# Substitutions in a minibinder against the Abortive infection C-terminus

The target was the Abortive infection C-terminus from Bacillota.

Target sequence: MNIEDFKLLRRKDIYEFLQGNGPDLITYNGKEYGMPYYTGTELHNMCINFGMTEIPCGSRWEYISALMDFAIENNRTEEFLKYIFCEDRFENLRELGTLEEIDTVYKMIFPKAIEYINDLIKMSRHELQYINGHFYINEIGKKVKIDTPKFDVYSLSYVQGLKERCNKDLSEGNYDSVVTKSRTLMEEVLVQILEDNKEDIVSKGDLIKLYNQVKTLYGMKQSKEYDARVNSLLGGLEKIVHAVAEMRNANSDAHGVGSKRINIRESEARLVMNASITFCEYMISDHKKKE

Starting minibinder: GLEEYERLEEEADDIDDPDELEAAEKEIHELMLEIALDAGLITEEEAEEYREMQERIMESGDPLERKFFDLIIVVLYIQANMQEDQ

A model of the two together, with the target as the first chain:
């Protein structure tokens, strides 16, 4: 999911449309319908419900501007769009009398709302798409890659595909991006293992904490009671986790005395990438044996 | 091969003398590179690059390069293990 593409929605005309100041979009039984109108109080409450701790004081569109910025900054833009376009929020349809009519009219409105937004952003050569329950921003005329939202992180081809996903970064010298993608892959696999075991995930963005949860779940602590092979494997996995986590945090450790910024070369980025693949392949194999 | 690597690592855990530990770790790393080469996980060119890296680390004592070399070794060990389990 590309956070930068959703920044194309950062427009006052879109905010005014989403708050209910846009045109009616369809006609049904002689009446016109469009987006619901939201009061300032409703938009303030929407900010609270979405989890914002600092909420603006101002015009209605300023609440949506703040919501959009918050969602983009936190990689929650799809969640925000699903929230604001949820059929339950279309209180303007309550007058239709039956749930069947409400569903019918909502289904007429939603594609027209997407068309209206796309007319507003078309000069960017991009469009908002809604496919299989997910929102995307793509170049106009470009089809979304099929089945991306339901990819199985247990797929060896997905894990091994990290090399292809990093090829451009490597050729362009974007080695920090390679490290970030490698860490993210490890986190995705660990999250999936925890979800498969119905564990609460407290810290999706903390590789060491995720690994410690899985380590506790599977009893993967080194012990003199284990044979040498088990201890060697556990020690190796631990080293990979810490090495990848440390490389991601090099710049954030600039406080006080201590850590210098790590300037990663191509060979080191390739090593981190390969370590992440190896780690994920092992953890997937081990998880499948335990099922 | 892997059994000897695993045994040497277990024995190294009991070494208190820093000079003995460094020598043991060097032996362990050299063994792992040989295992990886025989298993086809690295080429002869890559093996030579890693041996040159090891020599630079012994001369310079660069802690960052040592961390990367240690990472190379554990990655190769885990890969070799997964290959045997096929």
């Amino acid at each position: 999911m590309n956070i930068e593409d959703f920044k194309l929605l950062r427009r006052k005309d879109i905010y005014e449309f989403l708050q209910g100041n846009g045109p009616d979009l369809i006609t049904y039984n002689g009446k016109e319908y469009g987006m619901p109108y939201y009061t300032g109080t409703e938009l303030h409450n929407m900010c609270i419900n979405f989890g914002m701790t600092e909420i603006p004081c101002g015009s209605r569109w300023e609440y949506i501007s703040a919501l959009m910025d918050f969602a983009i900054e936190n990689n929650r833009t799809e969640e925000f769009l699903k929230y604001i376009f949820c059929e339950d929020r279309f209180e303007n349809l309550r007058e239709l009398g039956t749930l069947e009519e409400i569903d019918t009219v909502y289904k007429m409105i939603f594609p027209k709302a997407i068309e209206y937004i796309n007319d507003l952003i078309k000069m960017s050569r991009h469009e908002l798409q809604y496919i299989n329950g997910h929102f995307y921003i793509n170049e106009i005329g470009k089809k979304v890659k099929i089945d991306t939202p339901k990819f199985d992180v247990y797929s060896l081809s997905y894990v091994q595909g990290l090399k292809e996903r990093c090829n451009k970064d490597l050729s362009e010298g974007n080695y920090d991006s390679v490290v970030t993608k490698s860490r993210t892959l490890m986190e995705e696999v660990l999250v999936q293992i925890l979800e498969d075991n119905k564990e609460d995930i407290v810290s999706k963005g903390d590789l060491i904490k995720l690994y410690n949860q899985v380590k506790t779940l599977y009893g993967m602590k080194q012990s003199k009671e284990y044979d040498a092979r088990v201890n060697s494997l556990l020690g190796g996995l631990e080293k990979i986790v810490h090495a990848v986590a440390e490389m991601r945090n090099a710049n954030s450790d600039a406080h006080g005395v201590g850590s210098k910024r790590i300037n990663i070369r191509e060979s080191e980025a390739r090593l981190v990438m390969n370590a992440s693949i190896t780690f994920c392949e092992y953890m997937i194999s081990d998880h499948k044996k335990k099922e | 091969g892997l059994e000897e690597y695993e045994r040497l690592e277990e024995e190294a855990d009991d070494i208190d003398d820093p000079d003995e530990l460094e020598a043991a770790e060097k032996e362990i790393h050299e063994l792992m590179l040989e295992i990886a080469l025989d298993a086809g996980l690295i080429t002869e060119e890559e093996a030579e690059e890693y041996r040159e890296m090891q020599e630079r680390i012994m001369e310079s004592g660069d802690p960052l390069e040592r961390k990367f070399f240690d990472l190379i070794i554990v990655v190769l060990y885990i890969q070799a293990n997964m290959q045997e389990d096929q």

None of these binders was made or assayed, and all structures and effects on binding are computational predictions.

## p.Ile72Leu and p.Val74Ile

This candidate was expected to reduce affinity relative to the starting design, which remained the baseline. In the binder's fourth helix, Leu72 kept isoleucine's contact with target Leu271, while Ile74 reached beyond target Gly236 and Lys239 to Ile240. The pose shifted, and the binder's first helix lost contacts with target Ala228 and Ser232. Extra bulk opposite the glycine may have displaced the binder.

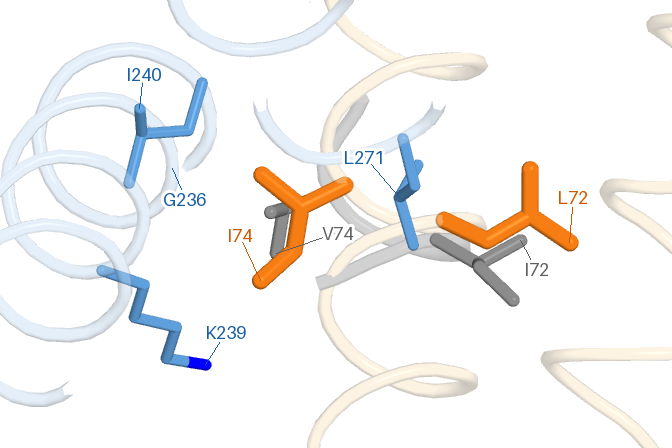
The p.Val74Ile and p.Ile72Leu substitutions near target Gly236, Lys239, Ile240 and Leu271, with old side chains gray, new ones orange and target residues blue. Only one of the repeated predictions is pictured each time, with dashes for its possible hydrogen bonds; only those that persist from model to model count as bonds in the text.

## p.Lys67Glu and p.Val74Ala

Together these substitutions were expected to enhance affinity, and both entered the baseline. Glu67 gave up lysine's salt bridge to target Glu246 and found no lasting partner. Ala74 retained valine's contacts with target Gly236 and Lys239, and binder Ile78 gained one with target Leu233. A smaller side chain at 74 plausibly let the helices sit closer, although neither substitution was assessed alone.

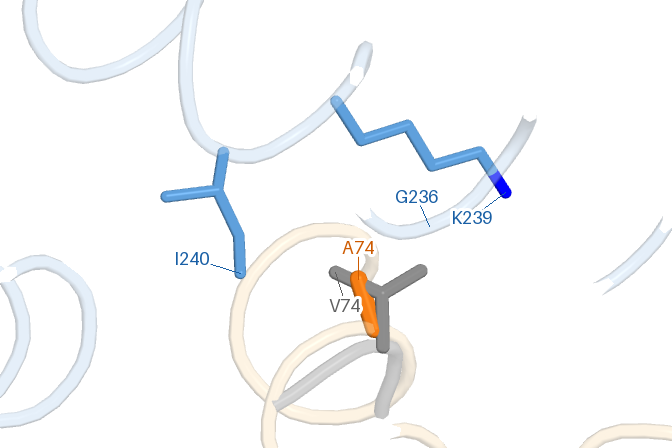
The p.Val74Ala substitution beside target Gly236, Lys239 and Ile240.

## p.Tyr77Leu and p.Asn81Tyr

Predicted affinity was essentially unchanged, and the baseline stood. Binder Tyr77 had rested against target Ser232 and Leu233, whereas leucine only grazed Ser232 and Gly236. Tyr81 lay against target Arg229, Ser232 and Leu233, exchanging asparagine's hydrogen bond to Arg229 for one to Ser232. The new ring may have compensated for the one removed.

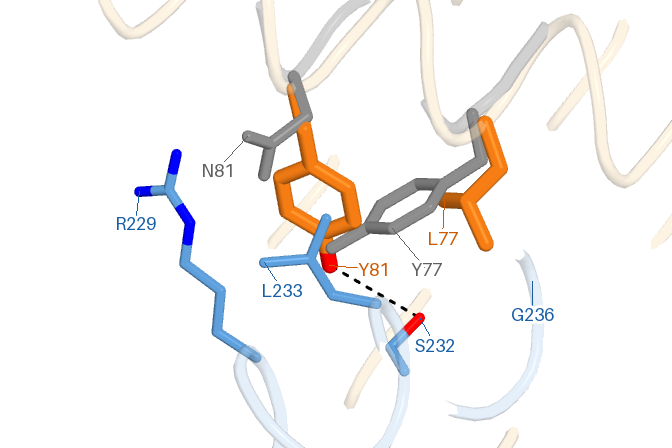
The p.Asn81Tyr and p.Tyr77Leu substitutions near target Arg229, Ser232, Leu233 and Gly236.

## p.Glu6Phe, p.Glu67Asp, p.Phe68Val and p.Glu84Tyr

This combination was expected to reduce affinity greatly and was discarded. Binder Phe68 had covered target Met247, Glu268 and Leu271, but valine only brushed the last two. Tyr84 forfeited glutamate's salt bridge to target Arg229. Phe6 preserved the contacts with target Ala228 and Arg229, and Asp67 remained unengaged. Losing both aromatic packing and a charge pair probably contributed.

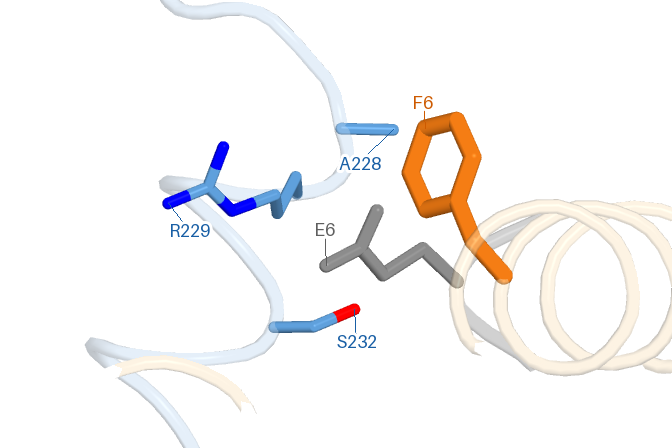
The p.Glu6Phe substitution beside target Ala228, Arg229 and Ser232.

## p.Glu6Asn and p.Ile78Val

A reduction in affinity was expected, so neither substitution was kept. Both binder residues retained their partners, with Val78 facing target Leu233, Gly236, Leu237, Thr278 and Tyr282. Valine, one carbon smaller, may have filled this largely hydrophobic pocket less completely. Elsewhere, binder Glu9 lost its hydrogen bond to target Ser232, and binder Asp14 its salt bridge to target Lys224.

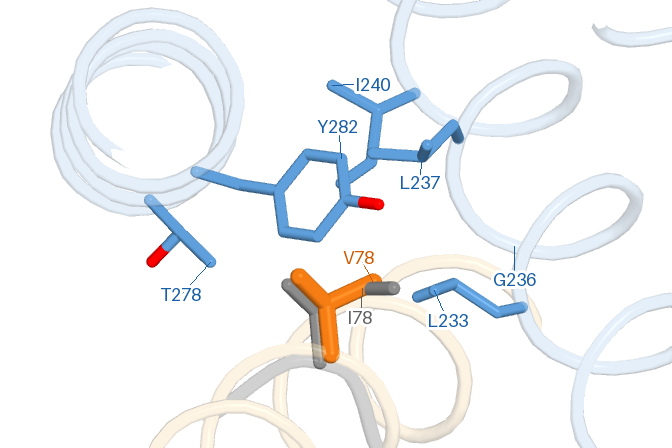
The p.Ile78Val substitution among target Leu233, Gly236, Leu237, Thr278 and Tyr282.

## p.Ala74Asn and p.Gln79Ala

The pair was expected to reduce affinity sharply and was dropped. The binder could not be placed reliably, leaving its new contacts unknown. Asparagine may have been too large and polar for the space beside target Gly236, while alanine could not reproduce the hydrogen bond from binder Gln79 to target Thr278.

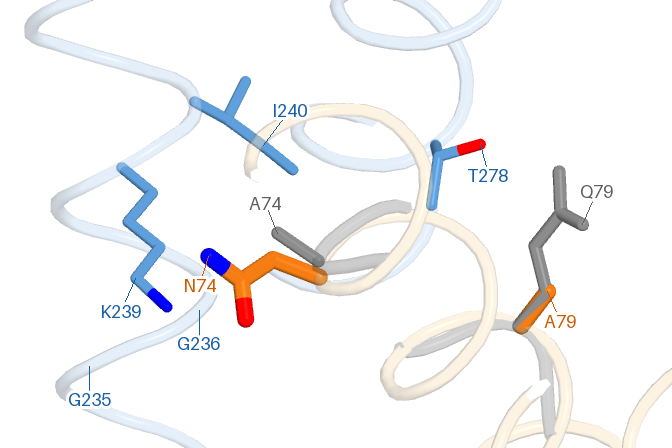
The p.Ala74Asn and p.Gln79Ala substitutions laid onto the baseline pose, near target Gly236, Lys239 and Thr278.

## p.Glu10Ile, p.Asp13Leu, p.Phe68Tyr and p.Val75Phe

Here the expected loss of affinity was large, and the baseline was retained. Binder Val75 had nestled among target Ile240, Ala275 and Thr278; phenylalanine instead met Leu271, Asn274 and Ala275, suggesting that the ring did not fit the original space. Tyr68 lost target Leu271, and binder Ile78 lost target Leu233 and Tyr282. Ile10 added a contact with target Asn231, while Leu13 stayed clear of the target.

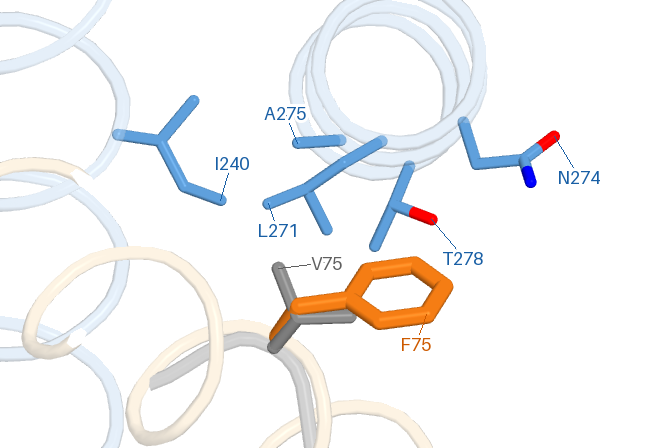
The p.Val75Phe substitution near target Ile240, Leu271, Asn274, Ala275 and Thr278.

## p.Leu71Arg and p.Val75Ile

These substitutions were expected to reduce affinity severely and were not adopted. No dependable binding arrangement emerged. Binder Leu71 had occupied a nonpolar patch formed by target Ile240, Ala243, Leu271 and Ala275, where burying a charge would probably be costly. Isoleucine may also have crowded the adjoining site of binder Val75.

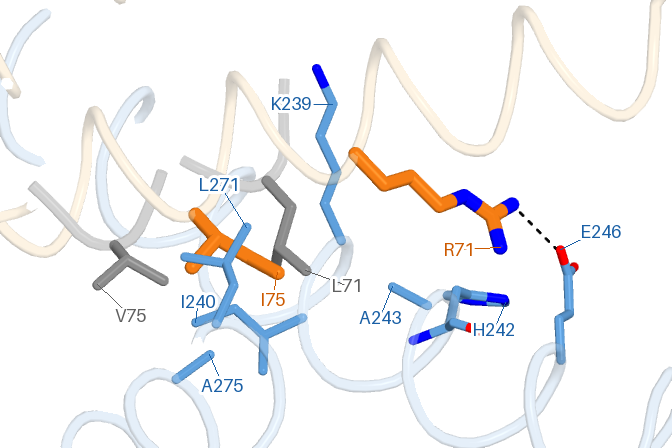
The p.Leu71Arg and p.Val75Ile substitutions near target Ile240, Ala243, Leu271 and Ala275.

## p.Glu67Trp and p.Asp85Trp

The candidate was set aside with a large expected reduction in affinity. Previously unengaged, binder position 67 now contacted target Ala243, Glu246 and Met247, with a hydrogen bond to Glu246. Trp85 traded aspartate's salt bridge to target Arg229 for contact with Tyr282, and binder Glu9 and Glu10 lost target Ser232 and Ala228, respectively. The added surface apparently did not offset these losses.

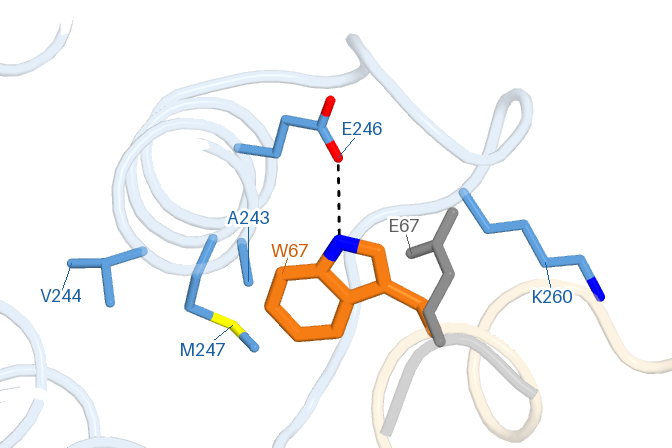
The p.Glu67Trp substitution beside target Ala243, Glu246 and Met247.

## p.Phe68Asp, p.Leu71Trp, p.Tyr77Trp and p.Asn81Glu

Affinity was expected to fall steeply, and the baseline was unchanged. Without a credible modelled complex, any explanation was tentative. Binder Asp68 would have put a negative charge near target Glu268, and Trp71 would have brought a bulky ring into leucine's site. Trp77 and Glu81 also altered the binder surface facing target Leu233.

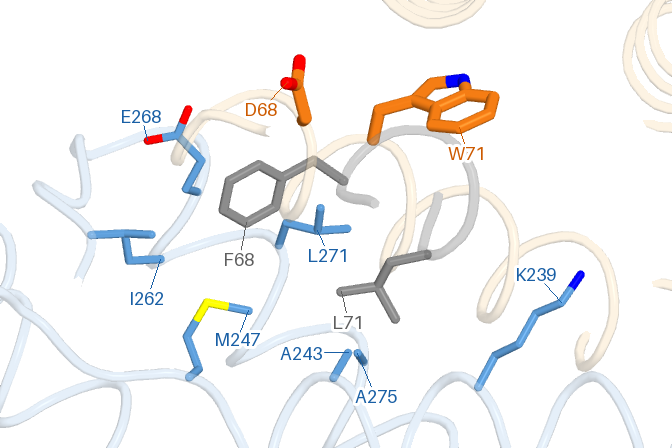
The p.Leu71Trp and p.Phe68Asp substitutions laid onto the baseline pose, near target Ala243, Met247, Glu268 and Leu271.

## p.Glu10Asn and p.Leu64Phe

Little change in affinity was expected, and neither substitution was carried forward. Asn10 kept glutamate's contact with target Ala228 and added hydrogen bonds to its backbone and to Asn231 and Ser232. Phe64 reached target Glu268, where the baseline leucine had no persistent contact. Losses elsewhere, including the hydrogen bond between binder Asn81 and target Arg229, may have cancelled these gains.

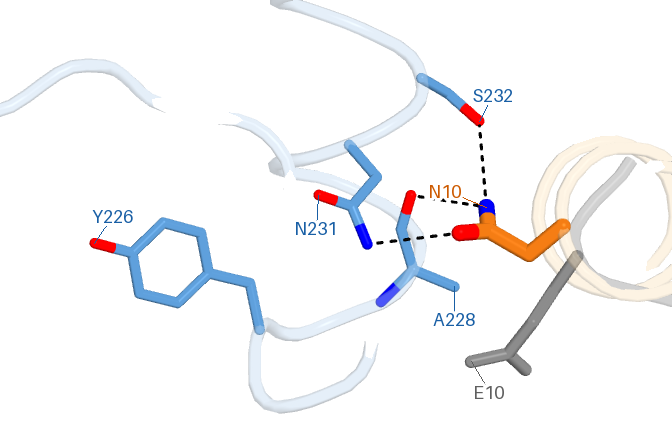
The p.Glu10Asn substitution near target Ala228, Asn231 and Ser232.

## p.Tyr5Phe, p.Glu45Ala, p.Leu64Arg and p.Ile72Val

This set was expected to enhance affinity and became the baseline. Unlike leucine, Arg64 formed a salt bridge with target Glu268, hydrogen-bonded to the backbone of Asn263 and lay along Ile262 and Arg265, despite the latter's like charge. Phe5 just reached target Ser232, Ala45 in the third helix made no contact, and Val72 kept target Leu271. Binder Phe68 exchanged target Met247 for Ser267. Arginine offered the most evident explanation, but its contribution was not isolated.

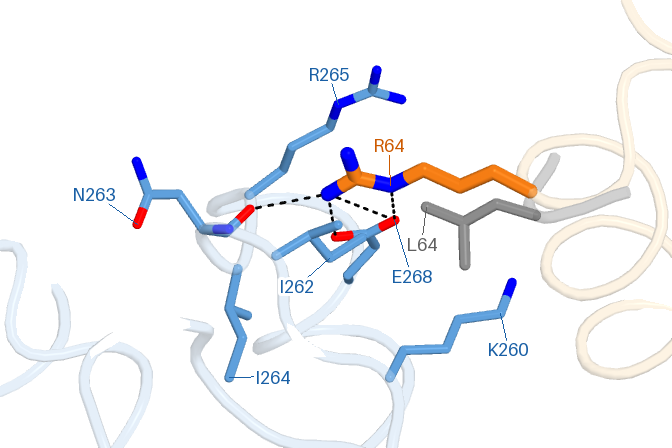
The p.Leu64Arg substitution near target Ile262, Asn263, Arg265 and Glu268.

## p.Glu9Asp, p.Glu67Ala, p.Tyr77Leu and p.Glu84Asp

With affinity expected to decrease, this candidate was rejected. Leu77 kept target Ser232 but lost Leu233, this time with no tyrosine at binder position 81 to compensate. Asp84 lost the salt bridge to target Arg229, presumably through its shorter reach. Asp9 preserved the hydrogen bond to Ser232, and Ala67, like glutamate, had no lasting partner.

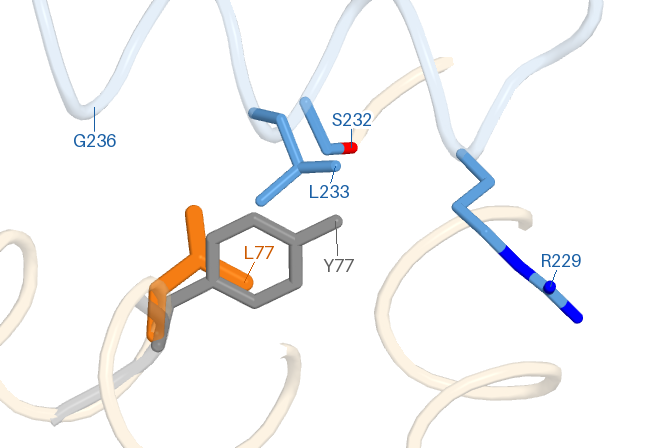
The p.Tyr77Leu substitution near target Ser232 and Leu233.

## p.Phe5Leu, p.Glu10Asp, p.Phe68Leu and p.Glu84Met

These substitutions were expected to reduce affinity substantially, leaving the baseline in place. Leu68 held target Glu268 and Leu271 but lost Ser267. Met84 touched target Arg229 without being able to pair with its charge. Leu5 lost its marginal contact, and Asp10 scarcely reached target Ala228. As in the p.Phe68Val candidate, the ring at 68 and the acid at 84 were removed together, so their effects could not be separated.

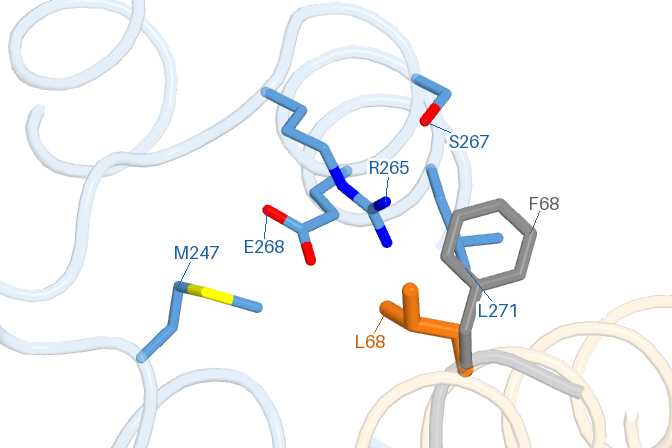
The p.Phe68Leu substitution beside target Ser267, Glu268 and Leu271.

## p.Arg64Ala and p.Ile78Leu

Reduced affinity was expected, and the pair was not retained. Ala64 lost all of arginine's interactions with target Glu268 and the neighbouring Ile262, Asn263 and Arg265. Leu78 kept target Leu237 and Thr278 but lost Leu233, Gly236 and Tyr282, suggesting that branching mattered as well as size. Binder Asp14 regained a salt bridge to target Lys224, apparently without making up the difference.

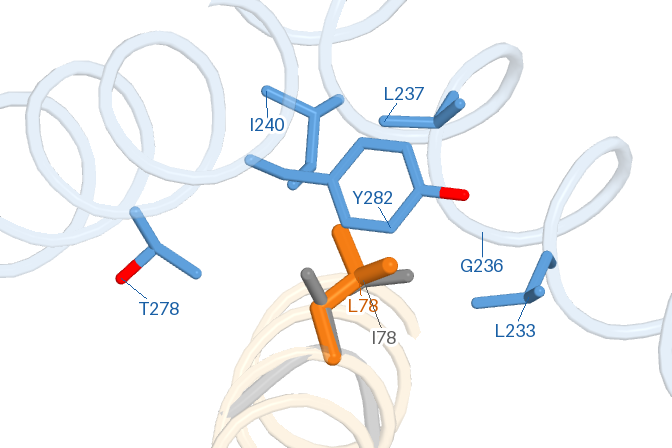
The p.Ile78Leu substitution among target Leu233, Gly236, Leu237, Thr278 and Tyr282.

## The resulting design and the target's preferences

The best design carried p.Tyr5Phe, p.Glu45Ala, p.Leu64Arg, p.Lys67Glu, p.Ile72Val and p.Val74Ala. Its interface was modelled with confidence, and it was expected to bind more tightly than the starting design.

Final sequence: GLEEFERLEEEADDIDDPDELEAAEKEIHELMLEIALDAGLITEAEAEEYREMQERIMESGDPREREFFDLVIAVLYIQANMQEDQ

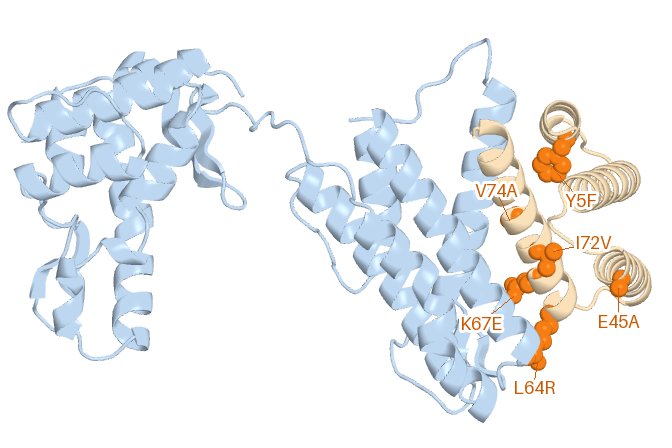
The final complex, with the target pale blue, the binder pale orange and side chains that differ from the start shown as orange spheres.

Although substitutions were always assessed in groups, the predictions favored a closely fitted hydrophobic face on the binder's fourth helix. This comprised Phe68 over target Leu271, Leu71 and Val75 against target Ile240, a small Ala74 opposite target Gly236, and Ile78 between target Leu233 and Tyr282. Aromatic cover of target Leu233, supplied by binder Tyr77, also appeared useful.

Around this core, the predictions favored complementary polar groups: binder Arg64 for target Glu268, Gln79 for target Thr278, and the acidic Glu84 and Asp85 for target Arg229 and Lys289. The first helix added contacts from Glu6, Glu9 and Glu10 to target Ala228, Arg229 and Ser232. The predictions disfavored candidates with greater bulk at binder positions 71, 74 or 75, charge in the hydrophobic core, replacement of Phe68 or Ile78, or loss of the salt bridges to target Arg229.